Nanobody design against a putative glutaredoxin from Hamiltosporidium

Target sequence: MKIQNKMENREVEIQENEKLEKELEEKLQENENIMLGKEICPFTTAAQDLLKQREISYKYYPKESNPLLTQAISSLHGGKTFPQVFLKKKYIGGLNEMQIYFNADCNNREE

Starting nanobody (VHH) sequence: QVQLQESGGGLVQPGGSLRLSCAASGTSYIILYMGWYRQAPGKERELVASILGSSYTKYAESVEGRFTISRDNVKNTLYLQMNSLKPEDTAMYYCRDIFTDSWGQGTQVTVSS

A model of the two together, with the target as the first chain:
């Protein structure tokens, strides 16, 4: 009844989280620097420009063809805007967070 | 923190040109989302132009076609090329890093015959 449905929903939620964690881990094993972006988005374009200017190699994933990665980042990290960036396998966030990250370089900020 | 310093203002006749510069310093921070604002005496500060990344620009209607915003990533500097200046362009001009909400101290532009 209500209790049984609640326990079944929790079991499904655990399996979904494991699937999302596996998806994100697989992407980060392929490249430690990744960006999830949106087509025709000035903020995504600006983030790509920033990484190129800093000569940081990364793998780009458009949200339009990566629904599982999109869900993983939203569910596991709360990132619901675009772009969403990981550097050195660490979740950075969007464009504003990237700027903050690079602004703090000389403060011994570690990944 | 990023520090912003404007320069290039001055006294110019109507129809003249000026180029404002805004140098960003104090960190290894690369400016990315920047704006020029202006404030005439007794008026509210208004956006003149903004740039996001390399080429996504916006302009106030009153300056479109006459002013050009640009940036130089090597020098980490923001520019405003102002052509065909009019008396109504007279104002204190401010540089702003929109992401950090950091402001320069301003540079005066006076357009007068």
């Amino acid at each position: 009844m209500k209790i049984q449905n609640k326990m079944e929903n929790r079991e499904v939620e655990i399996q979904e989280n494991e699937k999302l964690e596996k998806e994100l881990e697989e992407k980060l094993q392929e490249n430690e620097n990744i960006m999830l972006g949106k087509e025709i988005c000035p903020f995504t374009t600006a983030a790509q420009d920033l990484l190129k200017q800093r000569e940081i190699s990364y793998k780009y994933y458009p949200k339009e063809s990566n629904p599982l990665l999109t869900q993983a980042i939203s569910s596991l990290h709360g990132g619901k805007t675009f772009p969403q960036v990981f550097l050195k396998k660490k979740y950075i966030g969007g464009l504003n967070e990237m700027q903050i990250y690079f602004n703090a370089d000389c403060n011994n900020r570690e990944e | 923190q990023v520090q912003l310093q404007e320069s290039g203002g001055g006294l110019v006749q109507p129809g003249g040109s000026l180029r404002l510069s805004c140098a960003a310093s104090g960190t290894s921070y690369i400016i990315l989302y920047m704006g020029w604002y202006r404030q005439a005496p007794g008026k509210e500060r208004e956006l003149v132009a903004s740039i996001l990344g390399s080429s996504y620009t916006k302009y106030a209607e009153s300056v479109e076609g006459r002013f050009t915003i640009s940036r130089d990533n090597v020098k980490n500097t923001l520019y405003l090329q102002m052509n065909s200046l009019k008396p109504e362009d007279t104002a204190m001009y401010y540089c702003r890093d929109i992401f950090t909400d950091s402001w320069g101290q301003g540079t005066q532009v006076t357009v007068s015959s």

The site is a helical surface of the target. It combines nonpolar residues (P42, F43, A46, L50, L95, F102) with polar ones (R54, N96, Q99, N103, N108). All structures and binding effects described here are computed, not measured.

Residues are numbered sequentially along each chain, without an antibody numbering scheme. Each candidate is made from, and compared with, the best design so far, called the reference. The first reference is the starting nanobody, which cannot be placed reliably on the target.

1. The variant with L32I in CDR1 and F99H in CDR3 is predicted to engage the target less strongly than the reference. One change moves a side-chain branch closer to the backbone, and the other makes a ring more polar. Neither design has a dependable pose, and the two effects cannot be separated.

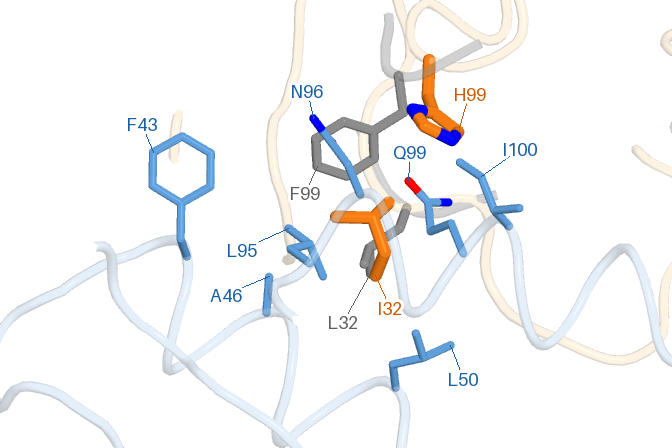
Binder changes L32I and F99H near target F43, L50, L95 and Q99, with old side chains in gray, new ones in orange and target residues in blue. The close-ups each come from a single predicted structure, whose polar contacts are dashed; the discussion ignores those that don't recur across predictions.

2. In this model, L32K appears to leave the binder worse at binding the target. It puts a positive charge in place of a nonpolar CDR1 side chain. The pose remains uncertain, so no particular contact explains the loss.

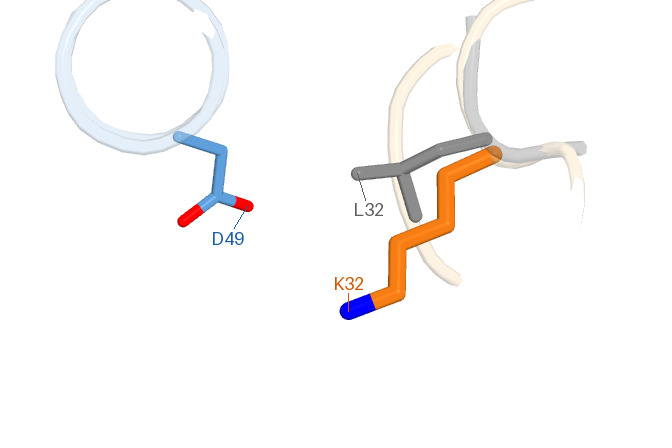
L32K near target D49, with the old binder laid onto the new pose.

3. Against the target, the variant with I30M in CDR1 and Y56D in CDR2 is predicted to perform worse than the reference. A branched side chain becomes a flexible one, and an aromatic ring becomes a short acid. There is no reliable placement to show which matters.

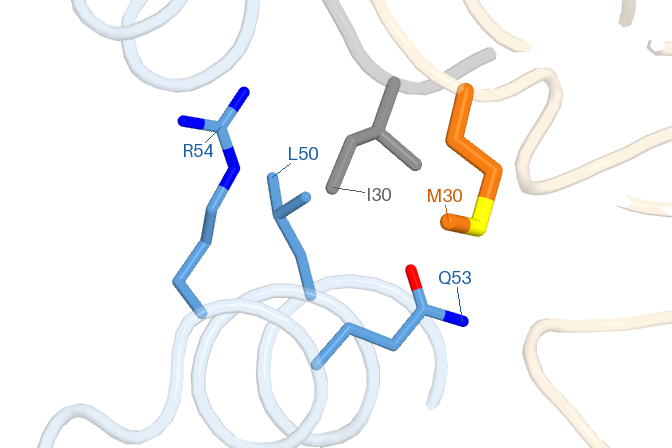
I30M near target L50, Q53 and R54.

4. The variant with S28I and I30Q is expected to engage the target less strongly than the reference. Within CDR1, position 28 gains nonpolar bulk while position 30 turns polar. The binder still has no settled position, and the loss cannot be assigned to either change.

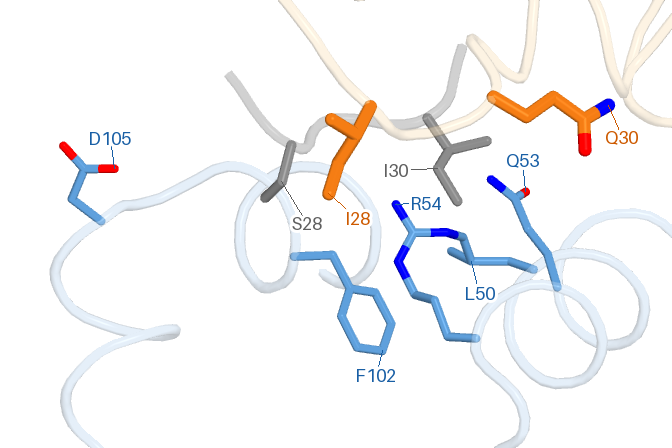
S28I and I30Q near target L50, R54, F102 and D105.

5. In this model, L32M with Y56A appears to weaken binding. Methionine keeps position 32 nonpolar but alters its shape, while alanine removes the ring at position 56. The pose is again too uncertain to interpret.

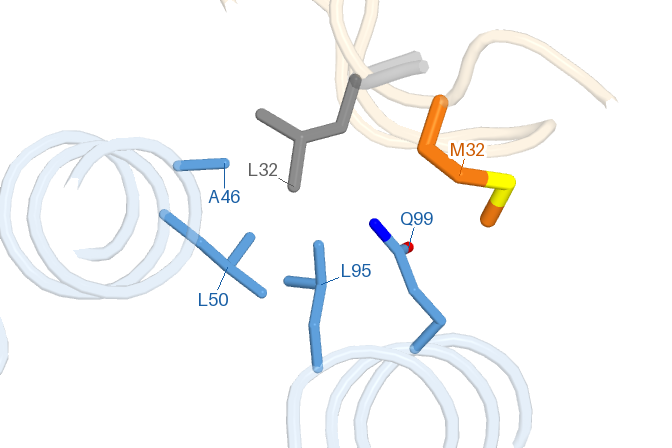
L32M near target A46, L50, L95 and Q99.

6. Against the target, the F99A variant is computed to perform worse than the reference. Removal of this CDR3 ring is the only change, which suggests that the ring is useful, although neither model establishes what it touches.

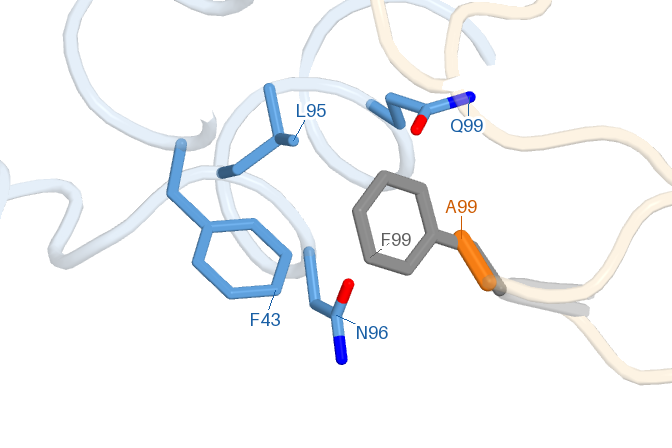
F99A near target F43, L95, N96 and Q99.

7. The Y56M variant is predicted to engage the target less strongly than the reference. A flexible, nonpolar chain appears to be a poor substitute for this CDR2 tyrosine, but without a trustworthy pose the reason stays open.

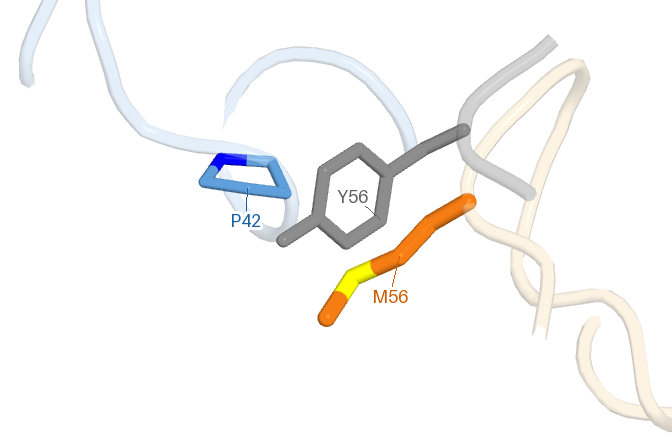
Y56M near target P42.

8. In this model, S28Y appears to leave the binder better at binding the target, and the nanobody now takes up a defined pose. The new CDR1 tyrosine only grazes target C106, too little to explain the gain; it may act by influencing the shape of the loop. In this pose, binder I30 and L32 lie against the helical surface, Y33, L52 and Y56 gather around target P42 and F43, and binder D97 and F99 meet target Q99. S28Y is carried forward into the new reference.

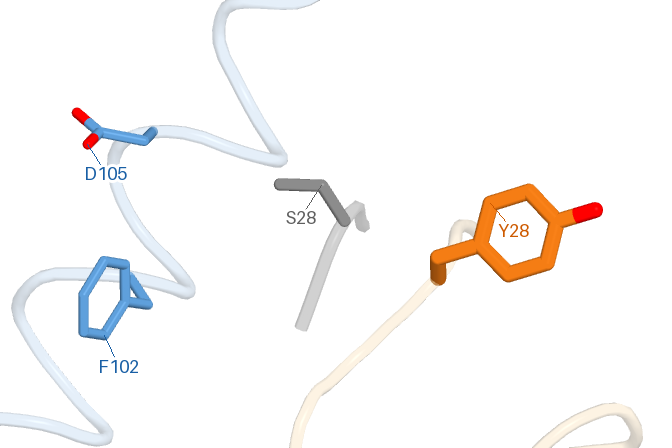
S28Y near target F102 and D105.

9. Against the target, the F99S variant is predicted to perform far worse than the reference. Binder F99 rests against target F43, L95, N96 and Q99, and with serine the defined pose is lost. A small polar side chain probably cannot cover this patch, which fits the earlier loss with alanine.

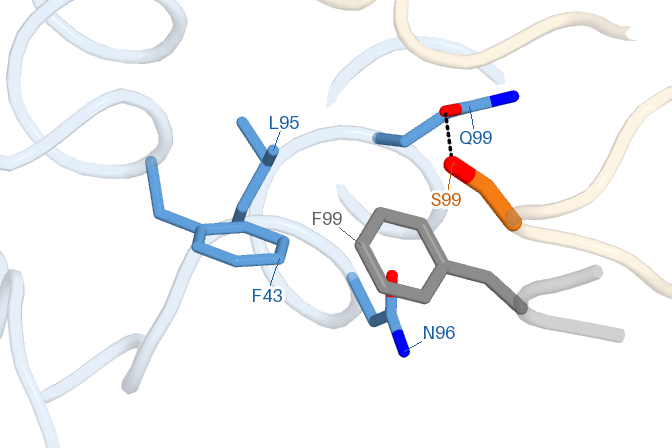
F99S near target F43, L95, N96 and Q99.

10. The variant with L32R and Y33M, both in CDR1, is expected to engage the target far less strongly than the reference. Binder L32 sits against target L95 and Q99, with a backbone hydrogen bond to the latter, and binder Y33 leans on target F43. The variant cannot be placed reliably. Either a charge beside a nonpolar surface or the loss of an aromatic pairing could be responsible, and the first would agree with L32K.

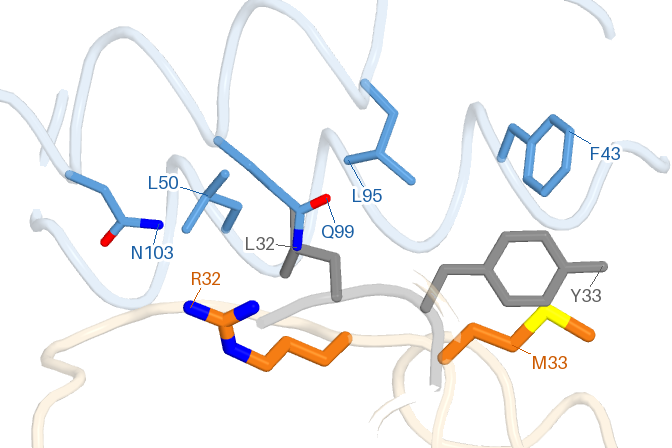
L32R and Y33M near target F43, L50, L95 and Q99.

11. In this model, I30G appears to leave the binder much worse at binding the target. Binder I30 contacts target L50 and R54, and its backbone forms a hydrogen bond with target N103. With glycine the pose becomes uncertain. Glycine can still make backbone hydrogen bonds, so the likelier causes are the missing side chain and a looser CDR1.

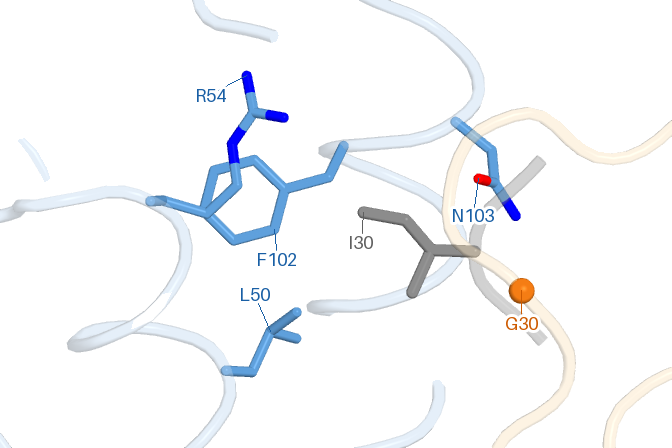
I30G near target L50, R54, F102 and N103.

12. Against the target, the Y56W variant is computed to perform far worse than the reference. Binder Y56 lies against target P42, a common pairing of an aromatic ring with proline. Tryptophan is also aromatic, yet it gives no dependable pose. Since methionine also fares poorly, the position may need tyrosine's particular shape or its hydroxyl.

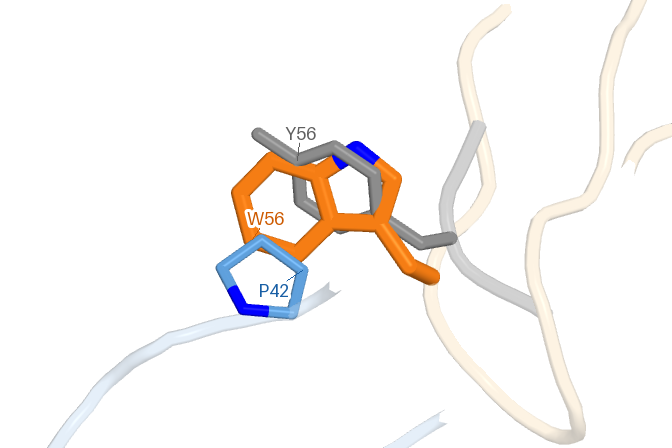
Y56W near target P42.

13. The variant with Y56F and F99L is predicted to engage the target far less strongly than the reference. Position 56, next to target P42, loses only its hydroxyl. Position 99, against target F43, L95, N96 and Q99, trades a flat ring for a smaller branched chain. Both changes are conservative, but together they cost the binder its defined pose, and neither can be singled out.

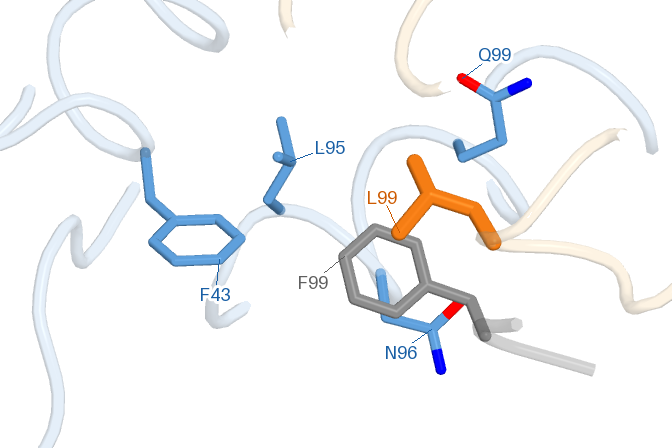
F99L near target F43, L95, N96 and Q99.

14. In this model, I31T appears to improve binding. Isoleucine and threonine alike make only slight contact with target Q99. The differences are in the CDR1 neighbors: binder I30 gains contact with target F102, and binder L32 with target L50. The smaller, more polar residue may let the loop settle so that these nonpolar side chains fit better. I31T joins S28Y in the reference.

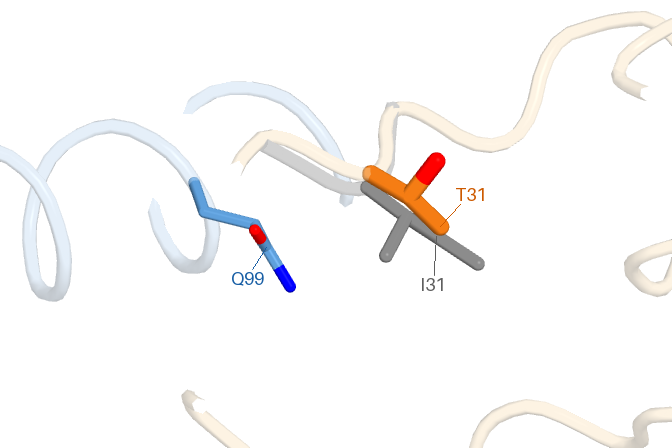
I31T near target Q99.

15. Against the target, the variant with L52I and K58E, both in CDR2, is predicted to perform better than the reference. Binder L52 touches target P42, F43 and A46, whereas isoleucine keeps P42 and F43 but no longer reaches A46. Position 58 reverses its charge and has no consistent target contact in either form. The contacts do not explain the gain, and neither change is tested alone. Both are carried forward.

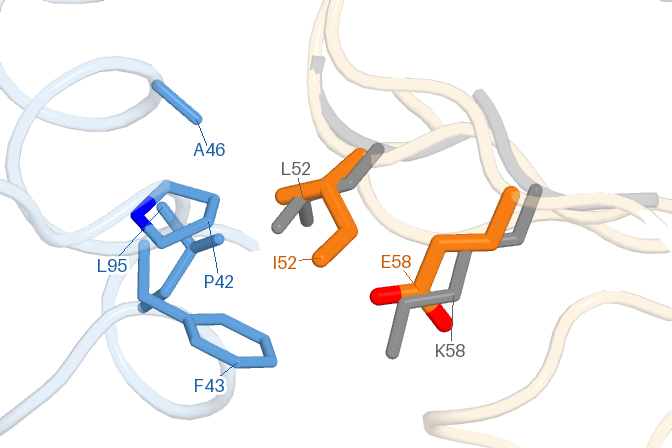
L52I and K58E, shown with target P42, F43, A46 and L95.

16. The Y29F variant is expected to engage the target less strongly than the reference. In CDR1, binder Y29 rests against target N103, while phenylalanine shows a backbone hydrogen bond to that residue instead. The hydroxyl may help seat the ring on this polar part of the site, and the backbone bond does not seem to compensate.

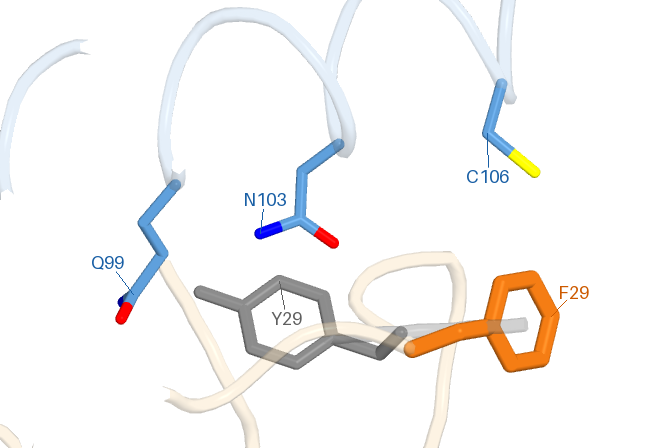
Y29F near target Q99, N103 and C106.

17. In this model, F99H appears to leave the binder far worse at binding the target. The change, paired with L32I in candidate 1, is made alone here. The well-defined pose, with binder F99 against target F43, L95, N96 and Q99, does not survive it. Histidine is aromatic but smaller and more polar, so this result, like those with alanine and serine, suggests that the patch needs a large nonpolar face.

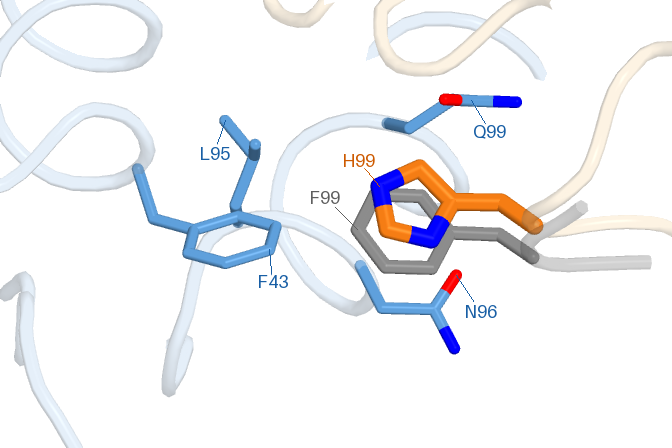
F99H near target F43, L95, N96 and Q99.

18. Against the target, the D97Q variant is computed to perform far worse than the reference. Binder D97, in CDR3, forms a hydrogen bond with target Q99, and the glutamine variant has no reliable placement. Glutamine can form hydrogen bonds too, but it is longer and uncharged, so aspartate's reach or charge probably matters.

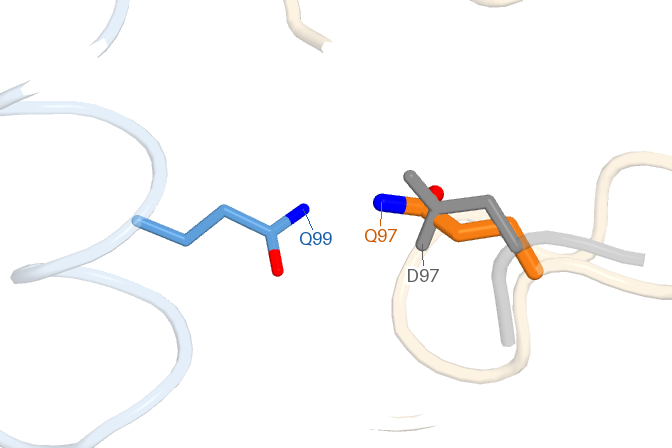
D97Q near target Q99.

19. The Y28F variant is predicted to engage the target about as strongly as the reference. Binder Y28 now brushes target N103 and N108, while phenylalanine lies against E110 and E111 at the end of the target chain. These different contacts bring no clear benefit, and the hydroxyl seems dispensable. The reference keeps Y28.

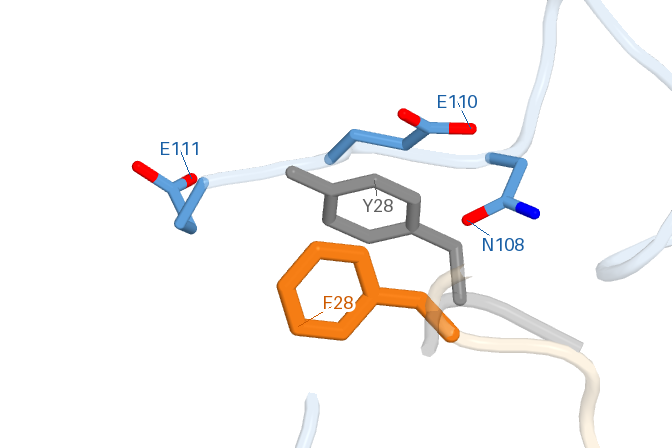
Y28F near target N108, E110 and E111.

The best design overall is candidate 15, which carries S28Y, I31T, L52I and K58E. It is predicted to bind far better than the starting nanobody, with moderate confidence in the modelled interface.

Final sequence: QVQLQESGGGLVQPGGSLRLSCAASGTYYITLYMGWYRQAPGKERELVASIIGSSYTEYAESVEGRFTISRDNVKNTLYLQMNSLKPEDTAMYYCRDIFTDSWGQGTQVTVSS

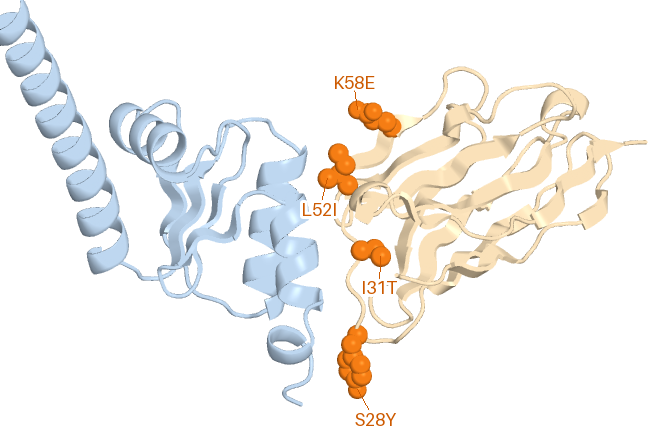
The final complex, with the target in pale blue, the binder in pale orange and the side chains that differ from the start as orange spheres.

The predictions favor a binder that covers the target's nonpolar helical surface and makes hydrogen bonds to its Q99 and N103. In CDR3, they favor phenylalanine at position 99, against target F43, L95, N96 and Q99, and aspartate at 97, bonded to target Q99. In CDR1, nonpolar I30 meets target F102 and L32 meets target L50, L95 and Q99, while their backbones bond to target N103 and Q99, respectively. Tyrosine is preferred at binder position 29, beside target N103, and Y33, never changed alone, lies against target F43. In CDR2, Y56 covers target P42, and I52 covers target P42 and F43, though the support for I52 is shared with E58.

The predicted gains come mostly from positions with little direct contact: an aromatic ring at binder position 28, with or without a hydroxyl, and threonine at 31. The models disfavor a smaller or more polar residue at binder position 99, a positive charge at 32, glycine at 30, glutamine at 97, and methionine or tryptophan at 56.